Substitutions in a nanobody against an Amycolatopsis cupin

The target is a cupin from Amycolatopsis, possibly a single domain of it: AAMSVGFARYGKGEKNPWKMTYDEALVITSGTFTVEGPSGSVTARAGEVIYLRSGTEVVYAADEDTELVYVTYPHWLAATESSVEAHRLGDFHEA

The starting nanobody, numbered sequentially like the target rather than by an antibody scheme: DVQLVESGGGLVQPGGSLRLSCAASGDIRSYVGVGWYRQAPGKQRELVATILDNGETVYADSVKGRFTISRDNAKNTVYLQMNSLRPEDTAVYYCNAIKDLHPPVVKHYWGQGTLVTVSS

The two are predicted to dock like this:
């Protein structure tokens, strides 16, 4: 298995409920980004990092236009496609 | 927009082989995955094989051991080598590119499709 790494953009107010089937680090490069979880929310601004563990149910939420780098292990799409969560990929579309 | 152009489909006898090609615009490494889906009459489109941006490959169980996906980054081309073909492999094969916007949000781009018919 190998990592995935990418650059992402969220529009202000975008929210995406999701369940992690991979570990993820989010490095915020611009804006303000919140991850809502069952035990509370974590908010990060530029220069800050959010860590997410596999198995966690979250809502990704952009408080303003946000840019970030994500790093996952294993590759997020491979992990998702091989999991019971694969069907949820159909719940998302380009904003 | 990305453009995807398939070639290599045709009529083949059971047990035969075909090689599909998909030429893509832009750098294929910029997509989270590039690969092949297929759709038989009356059925939903299903994954066949994908090569991911990190080089890993994903295959449907029904094709493992018979099909091999590969890519040529210099030609921006993805290949599907299909061996030991069976009548149930008959379908329109679509090249697919997946752009992630951010996990889990993706956008799929599709080619026009190339018909593969496996019959005696």
């Amino acid at each position: 298995a190998a990592m995935s790494v990418g650059f992402a953009r969220y529009g202000k107010g975008e929210k995406n409920p999701w369940k992690m089937t991979y570990d993820e680090a989010l490095v915020i490069t611009s804006g303000t980004f919140t991850v809502e979880g069952p035990s509370g929310s974590v908010t990060a601004r530029a220069g800050e990092v959010i860590y997410l563990r596999s198995g966690t149910e979250v809502v990704y939420a952009a408080d303003e236009d946000t840019e970030l780098v994500y790093v996952t292990y294993p590759h997020w799409l491979a992990a998702t496609e091989s999991s019971v969560e694969a069907h949820r990929l159909g719940d998302f579309h380009e904003a | 927009d990305v453009q995807l152009v398939e070639s290599g489909g045709g009529l083949v006898q059971p047990g035969g082989s075909l090689r599909l090609s998909c030429a893509a615009s832009g750098d294929i490494r910029s997509y989270v995955g590039v690969g092949w889906y297929r759709q038989a009459p009356g059925k939903q489109r299903e994954l066949v094989a994908t090569i991911l941006d990190n080089g890993e490959t994903v295959y449907a169980d029904s094709v493992k051991g018979r099909f091999t996906i590969s890519r040529d980054n210099a030609k921006n081309t993805v290949y599907l080598q299909m061996n030991s073909l069976r009548p149930e492999d008959t379908a329109v094969y679509y090249c697919n590119a997946i752009k992630d916007l951010h996990p889990p949000v993706v956008k799929h781009y599709w080619g026009q499709g190339t018909l593969v018919t496996v019959s005696s």

All structures and effects on binding described here are computed predictions, not laboratory measurements.

1. The first trial makes L52E+N54S in the nanobody's CDR2. L52 lies against target H75, L77 and A78, while N54 touches target H75 and hydrogen-bonds to the backbone of target M3. The variant ranks far worse than its parent, the starting design. The model cannot place it reliably, perhaps because glutamate brings charge to a largely nonpolar patch and serine shortens the reach to the backbone.

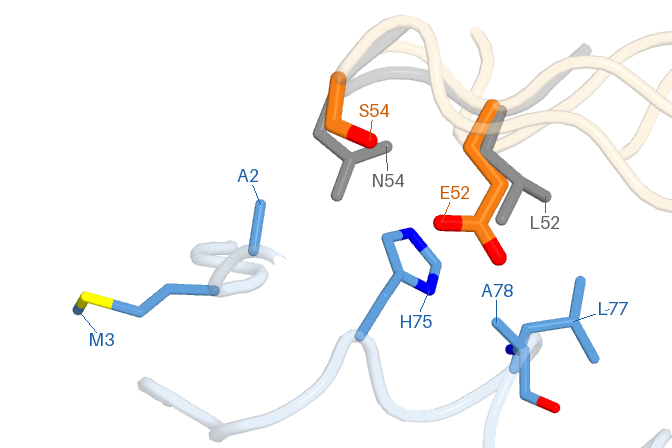
L52E+N54S laid onto the parent's pose near target M3, H75, L77 and A78, with old side chains gray, new ones orange and target residues blue. The close-ups each come from a single predicted structure, whose polar contacts are dashed; the text follows the consensus of the predictions, so the two can differ.

2. P104R+V105T changes CDR3, where P104 rests on target W18 and Y60, and V105 on target N16. The prediction comes out about level, so the parent stays. R104 keeps those aromatic neighbors and adds target W76, a hydrogen bond to target Y22 and a salt bridge with target E24. T105 hydrogen-bonds to target N16, while binder P103 loses target W76. The new polar bonds may only repay the cost of shedding water.

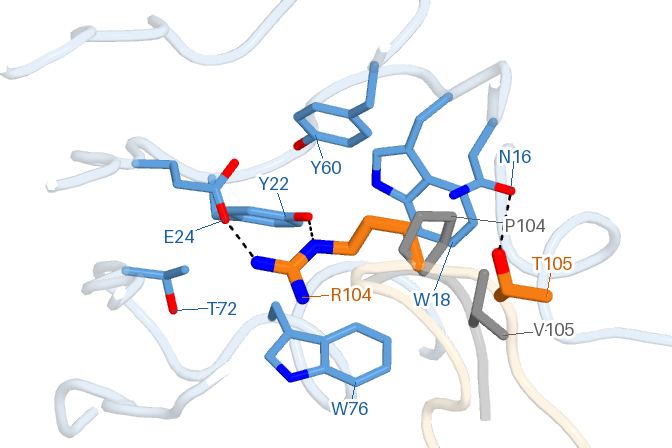
P104R+V105T with target N16, W18, Y22, E24 and Y60.

3. H102P+P103H swaps two CDR3 neighbors. H102 touches target A8 and hydrogen-bonds to target Y10, and P103 sits against target Y70 and W76. This variant is expected to be a much stronger binder and becomes the parent. The pose shifts, placing P102 against target R9 and Y10. H103 keeps target Y70 and W76, hydrogen-bonds to target E24, and bonds through its backbone to target Y10. Histidine plausibly suits a site with both aromatic walls and an acid, and the gain comes despite binder D100 losing its hydrogen bond to target Y70.

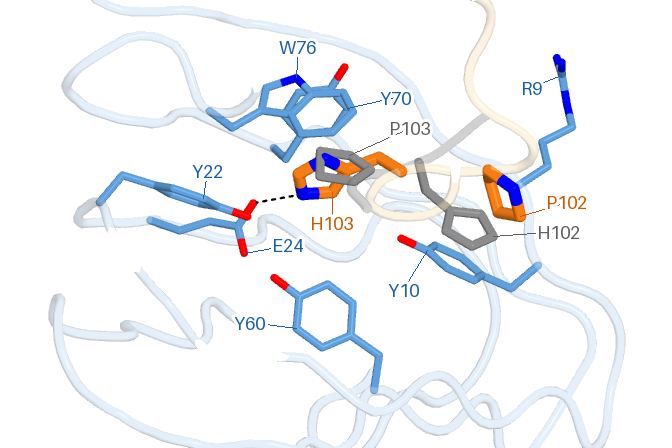
H102P+P103H with target R9, Y10, E24, Y70 and W76.

4. H103V+K107W replaces that histidine, with its bonds to target Y10 and E24, and a CDR3 lysine that has no lasting target contact. The pair comes out far behind in the prediction, without a dependable binding geometry. Valine offers the acid no hydrogen bond, a likely cost, though the bulky tryptophan may contribute.

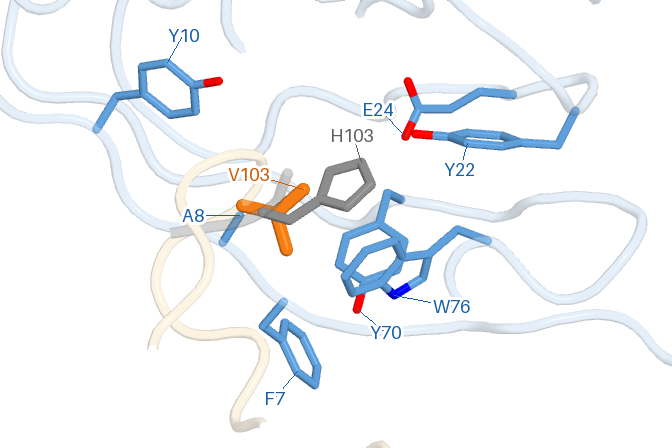
H103V with target Y10, E24, Y70 and W76.

5. In N54H+H108Y, the outgoing asparagine contacts target M3 and H75, and the outgoing CDR3 histidine touches target H93. The ranking is essentially unchanged, and the parent is kept. H54 moves to target S4 and V5, bonding to the latter's backbone. Y108 hydrogen-bonds to target E81 and meets target L89 and F92. Both positions seem to trade their contacts for others of similar worth.

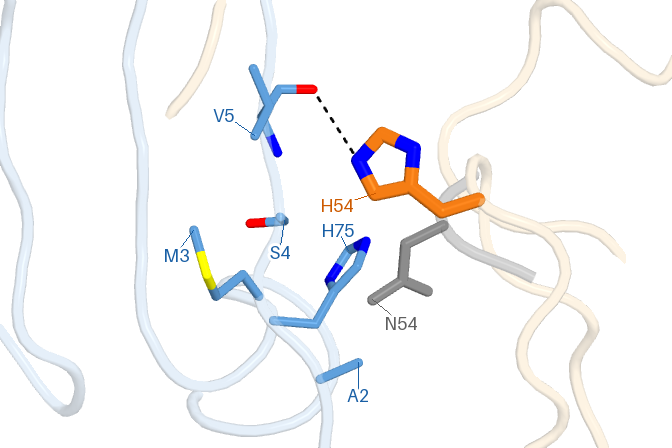
N54H with target M3, S4, V5 and H75.

6. I98V+D100E makes two conservative changes in CDR3. I98 lies against target L77, and D100 now only grazes target F7 and Y70. The result is a better predicted binder and takes over as the parent. V98 still touches target L77, while E100 hydrogen-bonds to target Y70 and lies along it and target W76. Framework residue Y37 also gains a hydrogen bond to target E81. Glutamate's extra carbon may supply reach that aspartate lacks, but neither substitution is tested alone.

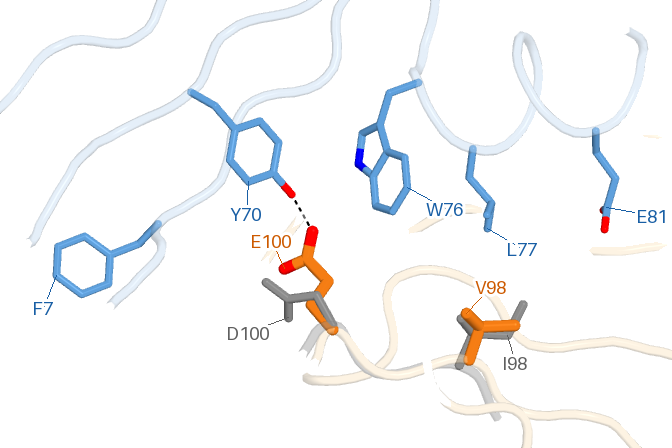
I98V+D100E with target F7, Y70, W76 and L77.

7. L52W+E56D returns to CDR2, where L52 touches target H75 and L77, and E56 hydrogen-bonds to the backbone of target A2. The variant ranks far worse. D56 keeps the backbone bond and W52 spreads onto target A78 and E81, but binder Y37 loses target E81, and binder P102 loses target R9 and E14. The large ring may disturb how the nanobody sits against the target helix.

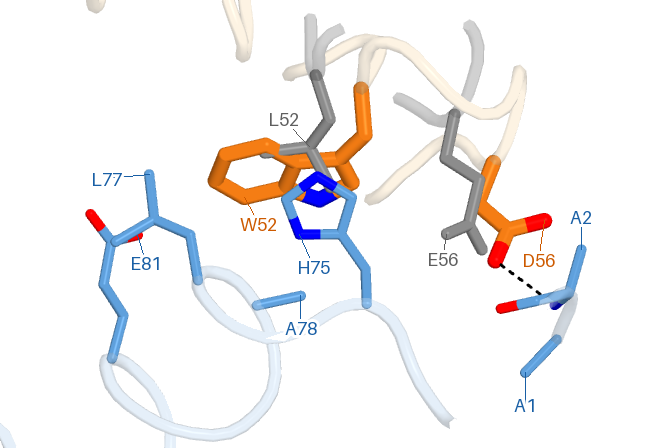
L52W+E56D with target A2, H75, L77, A78 and E81.

8. V98I+P102K restores isoleucine beside target L77 and replaces the proline lying on target R9, Y10 and E14. The design is expected to be a weaker binder than the parent. I98 keeps the same neighbor. K102 forms a salt bridge with target E14 but leaves target R9, and binder V105 loses target N16. An exposed salt bridge may be worth less than proline's hold on the loop, although the reversion could also matter.

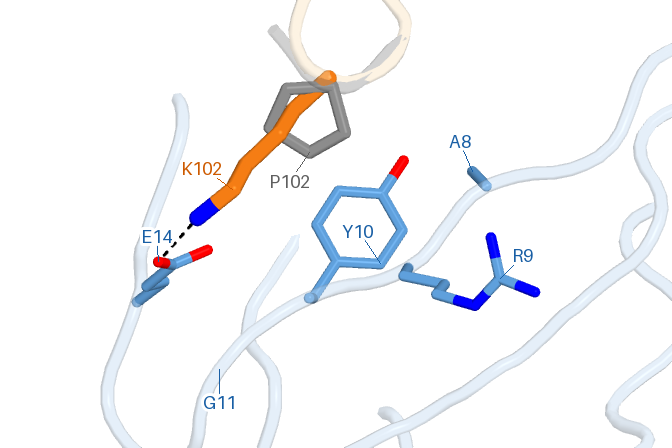
P102K with target R9, Y10 and E14.

9. V32I+L52F enlarges two hydrophobic residues: V32 in CDR1, against target W76 and L77, and L52, against target H75 and L77. It comes out behind in the prediction. I32 keeps its partners and F52 adds target A78. Binder E100 and H103 gain hydrogen bonds to target W76, while binder Y37 loses its bond to target E81. The parent's smaller side chains may already fill the useful space along this helix.

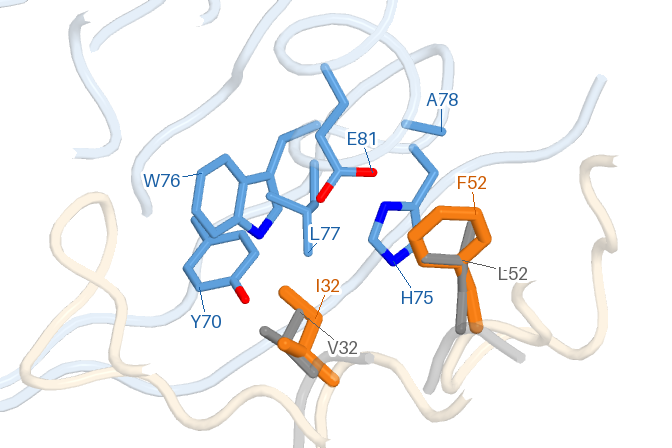
V32I+L52F with target H75, W76, L77 and A78.

10. E56D+V105Q shortens the acid bonded to the backbone of target A2 and replaces the valine beside target N16. Predicted binding hardly moves, so the parent remains. D56 holds the same bond, and Q105 reaches target L89 and hydrogen-bonds to target N16 and the backbone of target R88. Losses at binder Y37 and P102 may offset these gains. The apparent tolerance of E56D points toward L52W as the main problem in trial 7.

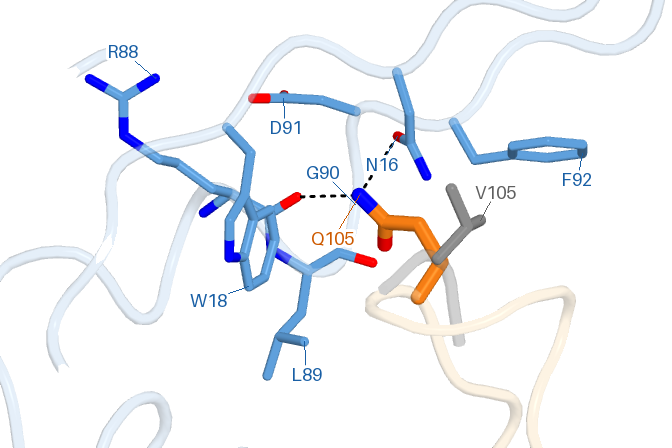
V105Q with target N16, R88 and L89.

11. L101H+H103V alters L101, a CDR3 residue that just brushes target E14, along with the histidine bonded to target Y10 and E24. This is a much poorer predicted binder. The pose shifts: H101 takes over target E24, Y70 and W76, while V103 lies against target Y10, F33 and Y60. Binder E100 loses target Y70. A histidine seems to serve this site less well from another position in the loop.

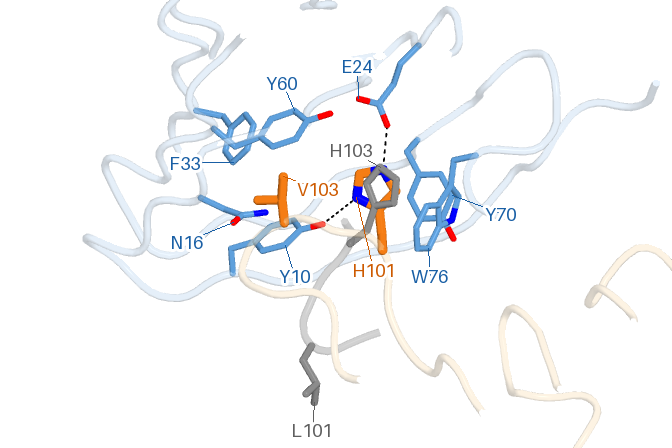
L101H+H103V with target Y10, E24, F33, Y60, Y70 and W76.

12. P102G+H108I substitutes the proline against target R9, Y10 and E14, and a histidine now only skimming target L89. The variant ranks worse. G102 makes just a glancing contact with target Y10, and I108 stays at the fringe of target L89 and F92. Glycine removes packing surface and probably loosens the loop, with little compensation from isoleucine.

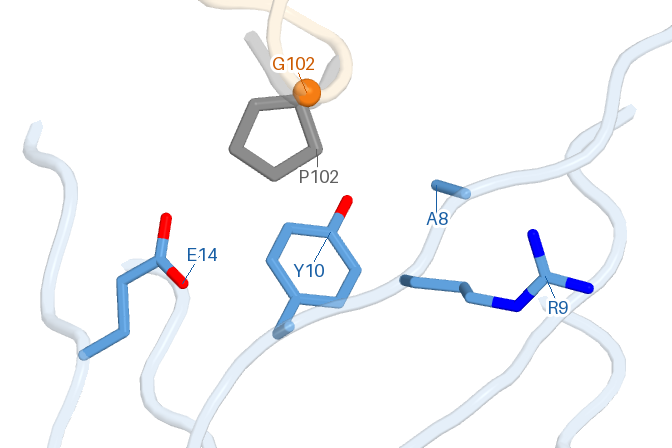
P102G with target R9, Y10 and E14.

13. V32A+P104A trims the residue touching target W76 and L77 and the one touching target W18 and Y60. The prediction puts it far behind and settles on no trustworthy complex. Alanine probably leaves both hydrophobic patches underfilled, though the two effects cannot be separated.

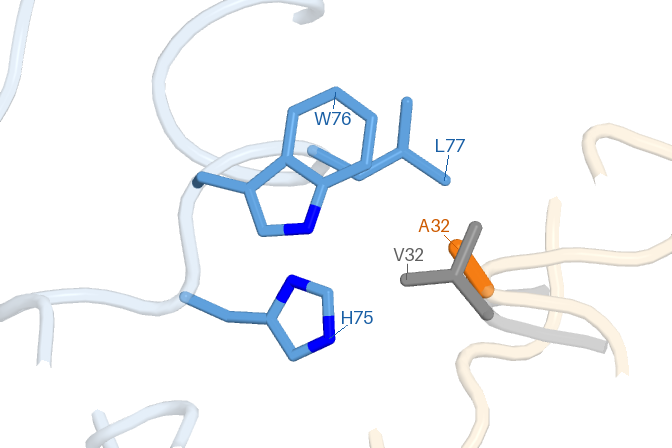
V32A with target H75, W76 and L77.

14. N54F+H103E replaces the asparagine bonded to the backbone of target M3 and the histidine bonded to target E24. A much weaker binder is expected, and its placement is uncertain. Phenylalanine has no hydrogen-bonding side chain, and glutamate would face another acid if the parent's pose held. Either could account for the drop.

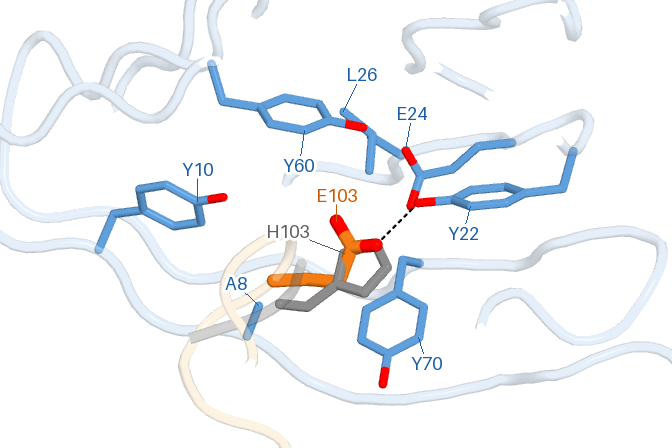
H103E with target Y10, Y22, E24 and Y70.

15. N54D+K107P changes the same asparagine, beside target M3 and H75, and the lysine without a regular target partner. It ranks far worse, with no reliable docking. Aspartate cannot donate a hydrogen bond as asparagine and histidine can, and proline may distort CDR3 even from a position outside the interface.

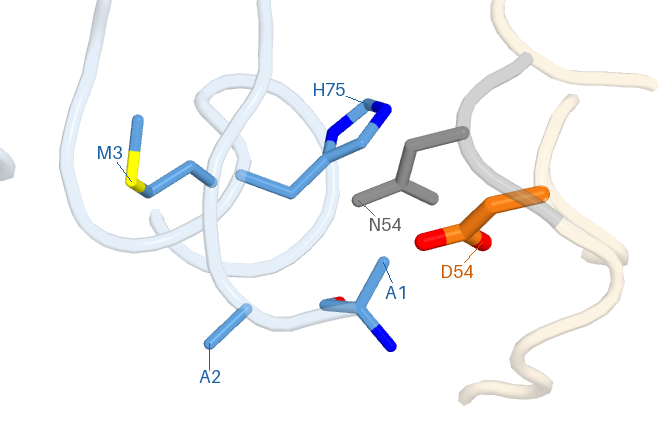
N54D with target A2, M3 and H75.

16. With H103F+H108R, the histidines being replaced are the one held by target Y10, E24, Y70 and W76 and the one near target L89. The pair is a far poorer predicted binder. F103 touches target A8, Y70 and W76 and forms a backbone-to-backbone bond with target R9, but loses target E24. R108 makes a salt bridge with target E81, while binder P102 and V105 shed contacts. An aromatic ring alone seems insufficient at position 103.

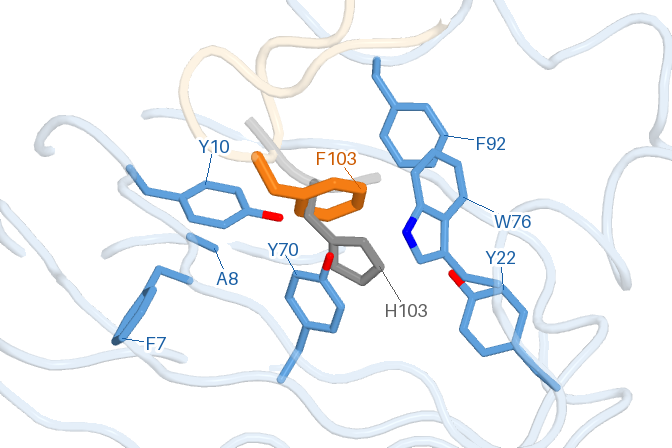
H103F with target A8, Y10, Y70 and W76.

17. L52R+V105T changes the leucine on target H75 and L77 and the valine on target N16. It falls far behind in the prediction, and the model finds no convincing fit. V105T appeared tolerated in trial 2, on an earlier parent, so the long, charged arginine beside target L77 is the likelier cause.

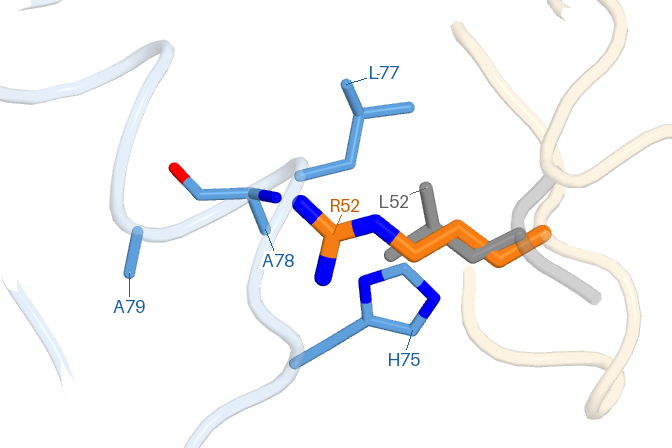
L52R laid onto the parent's pose near target H75, L77 and A78.

18. L52D+P102V replaces that leucine again, together with the proline spanning target R9, Y10 and E14. This design is expected to be a much weaker binder. D52 retains only target H75, and V102 only target Y10. Binder T50 bonds to target E81 in place of binder Y37. Uncovering target L77 and freeing the loop probably both carry a cost.

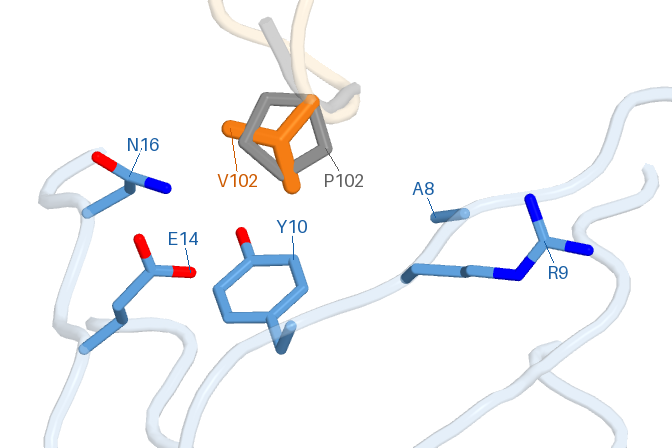
P102V with target R9, Y10 and E14.

19. V32M+P104R lengthens the residue against target W76 and L77 and the one against target W18 and Y60. The variant ranks worse. M32 adds target H75, and R104 again bonds to target Y22 and E24, but binder V98 loses target L77 and binder Y37 loses target E81. P104R was part of a neutral pair in trial 2, so methionine may be crowding the helix, although the parent has changed since then.

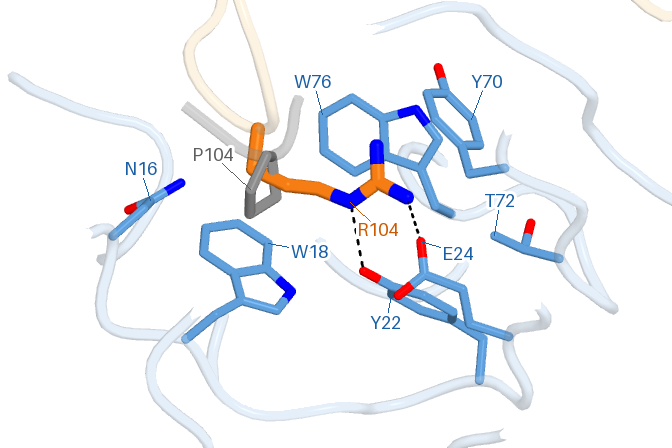
P104R with target W18, Y22, E24, Y70 and W76.

The best design overall comes from trial 6 and carries I98V+D100E+H102P+P103H. It ranks far better than the start, and its interface is predicted with confidence: DVQLVESGGGLVQPGGSLRLSCAASGDIRSYVGVGWYRQAPGKQRELVATILDNGETVYADSVKGRFTISRDNAKNTVYLQMNSLRPEDTAVYYCNAVKELPHPVVKHYWGQGTLVTVSS

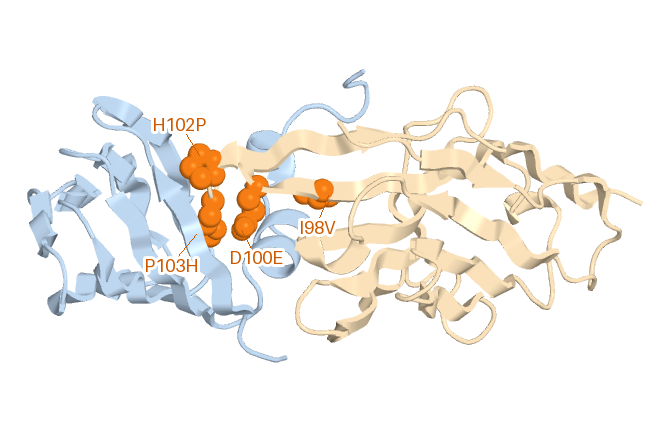
The whole final complex, with the target pale blue, the nanobody pale orange and the side chains that differ from the start as orange spheres.

Against this cupin, the predictions favor a CDR3 that combines aromatic packing with well-placed hydrogen bonds. Binder H103 appears central, lying against target Y70 and W76 while bonding to target E24 and Y10. Binder E100 reaches target Y70, and prolines at 102 and 104 cover target R9, Y10 and E14, and target W18 and Y60, respectively.

Around target W76 and L77, the predictions favor modest aliphatic side chains, namely binder V32, L52 and V98, with V106 also touching the tryptophan. Binder D53 bonds to target H75, while position 54 appears to suit a hydrogen-bond donor and position 56 an acid of either length, both facing the target's N-terminal backbone. Framework Y37 and R45 meet target E81 and F92. Binder positions 105 and 108 seem more permissive.

Since every substitution is tested in a pair, the cautions are inferences too. The predictions favor avoiding charge or aromatic bulk at binder position 52, resizing V32, and replacing P102 or H103. They also give no reason to add a salt bridge at the expense of existing packing.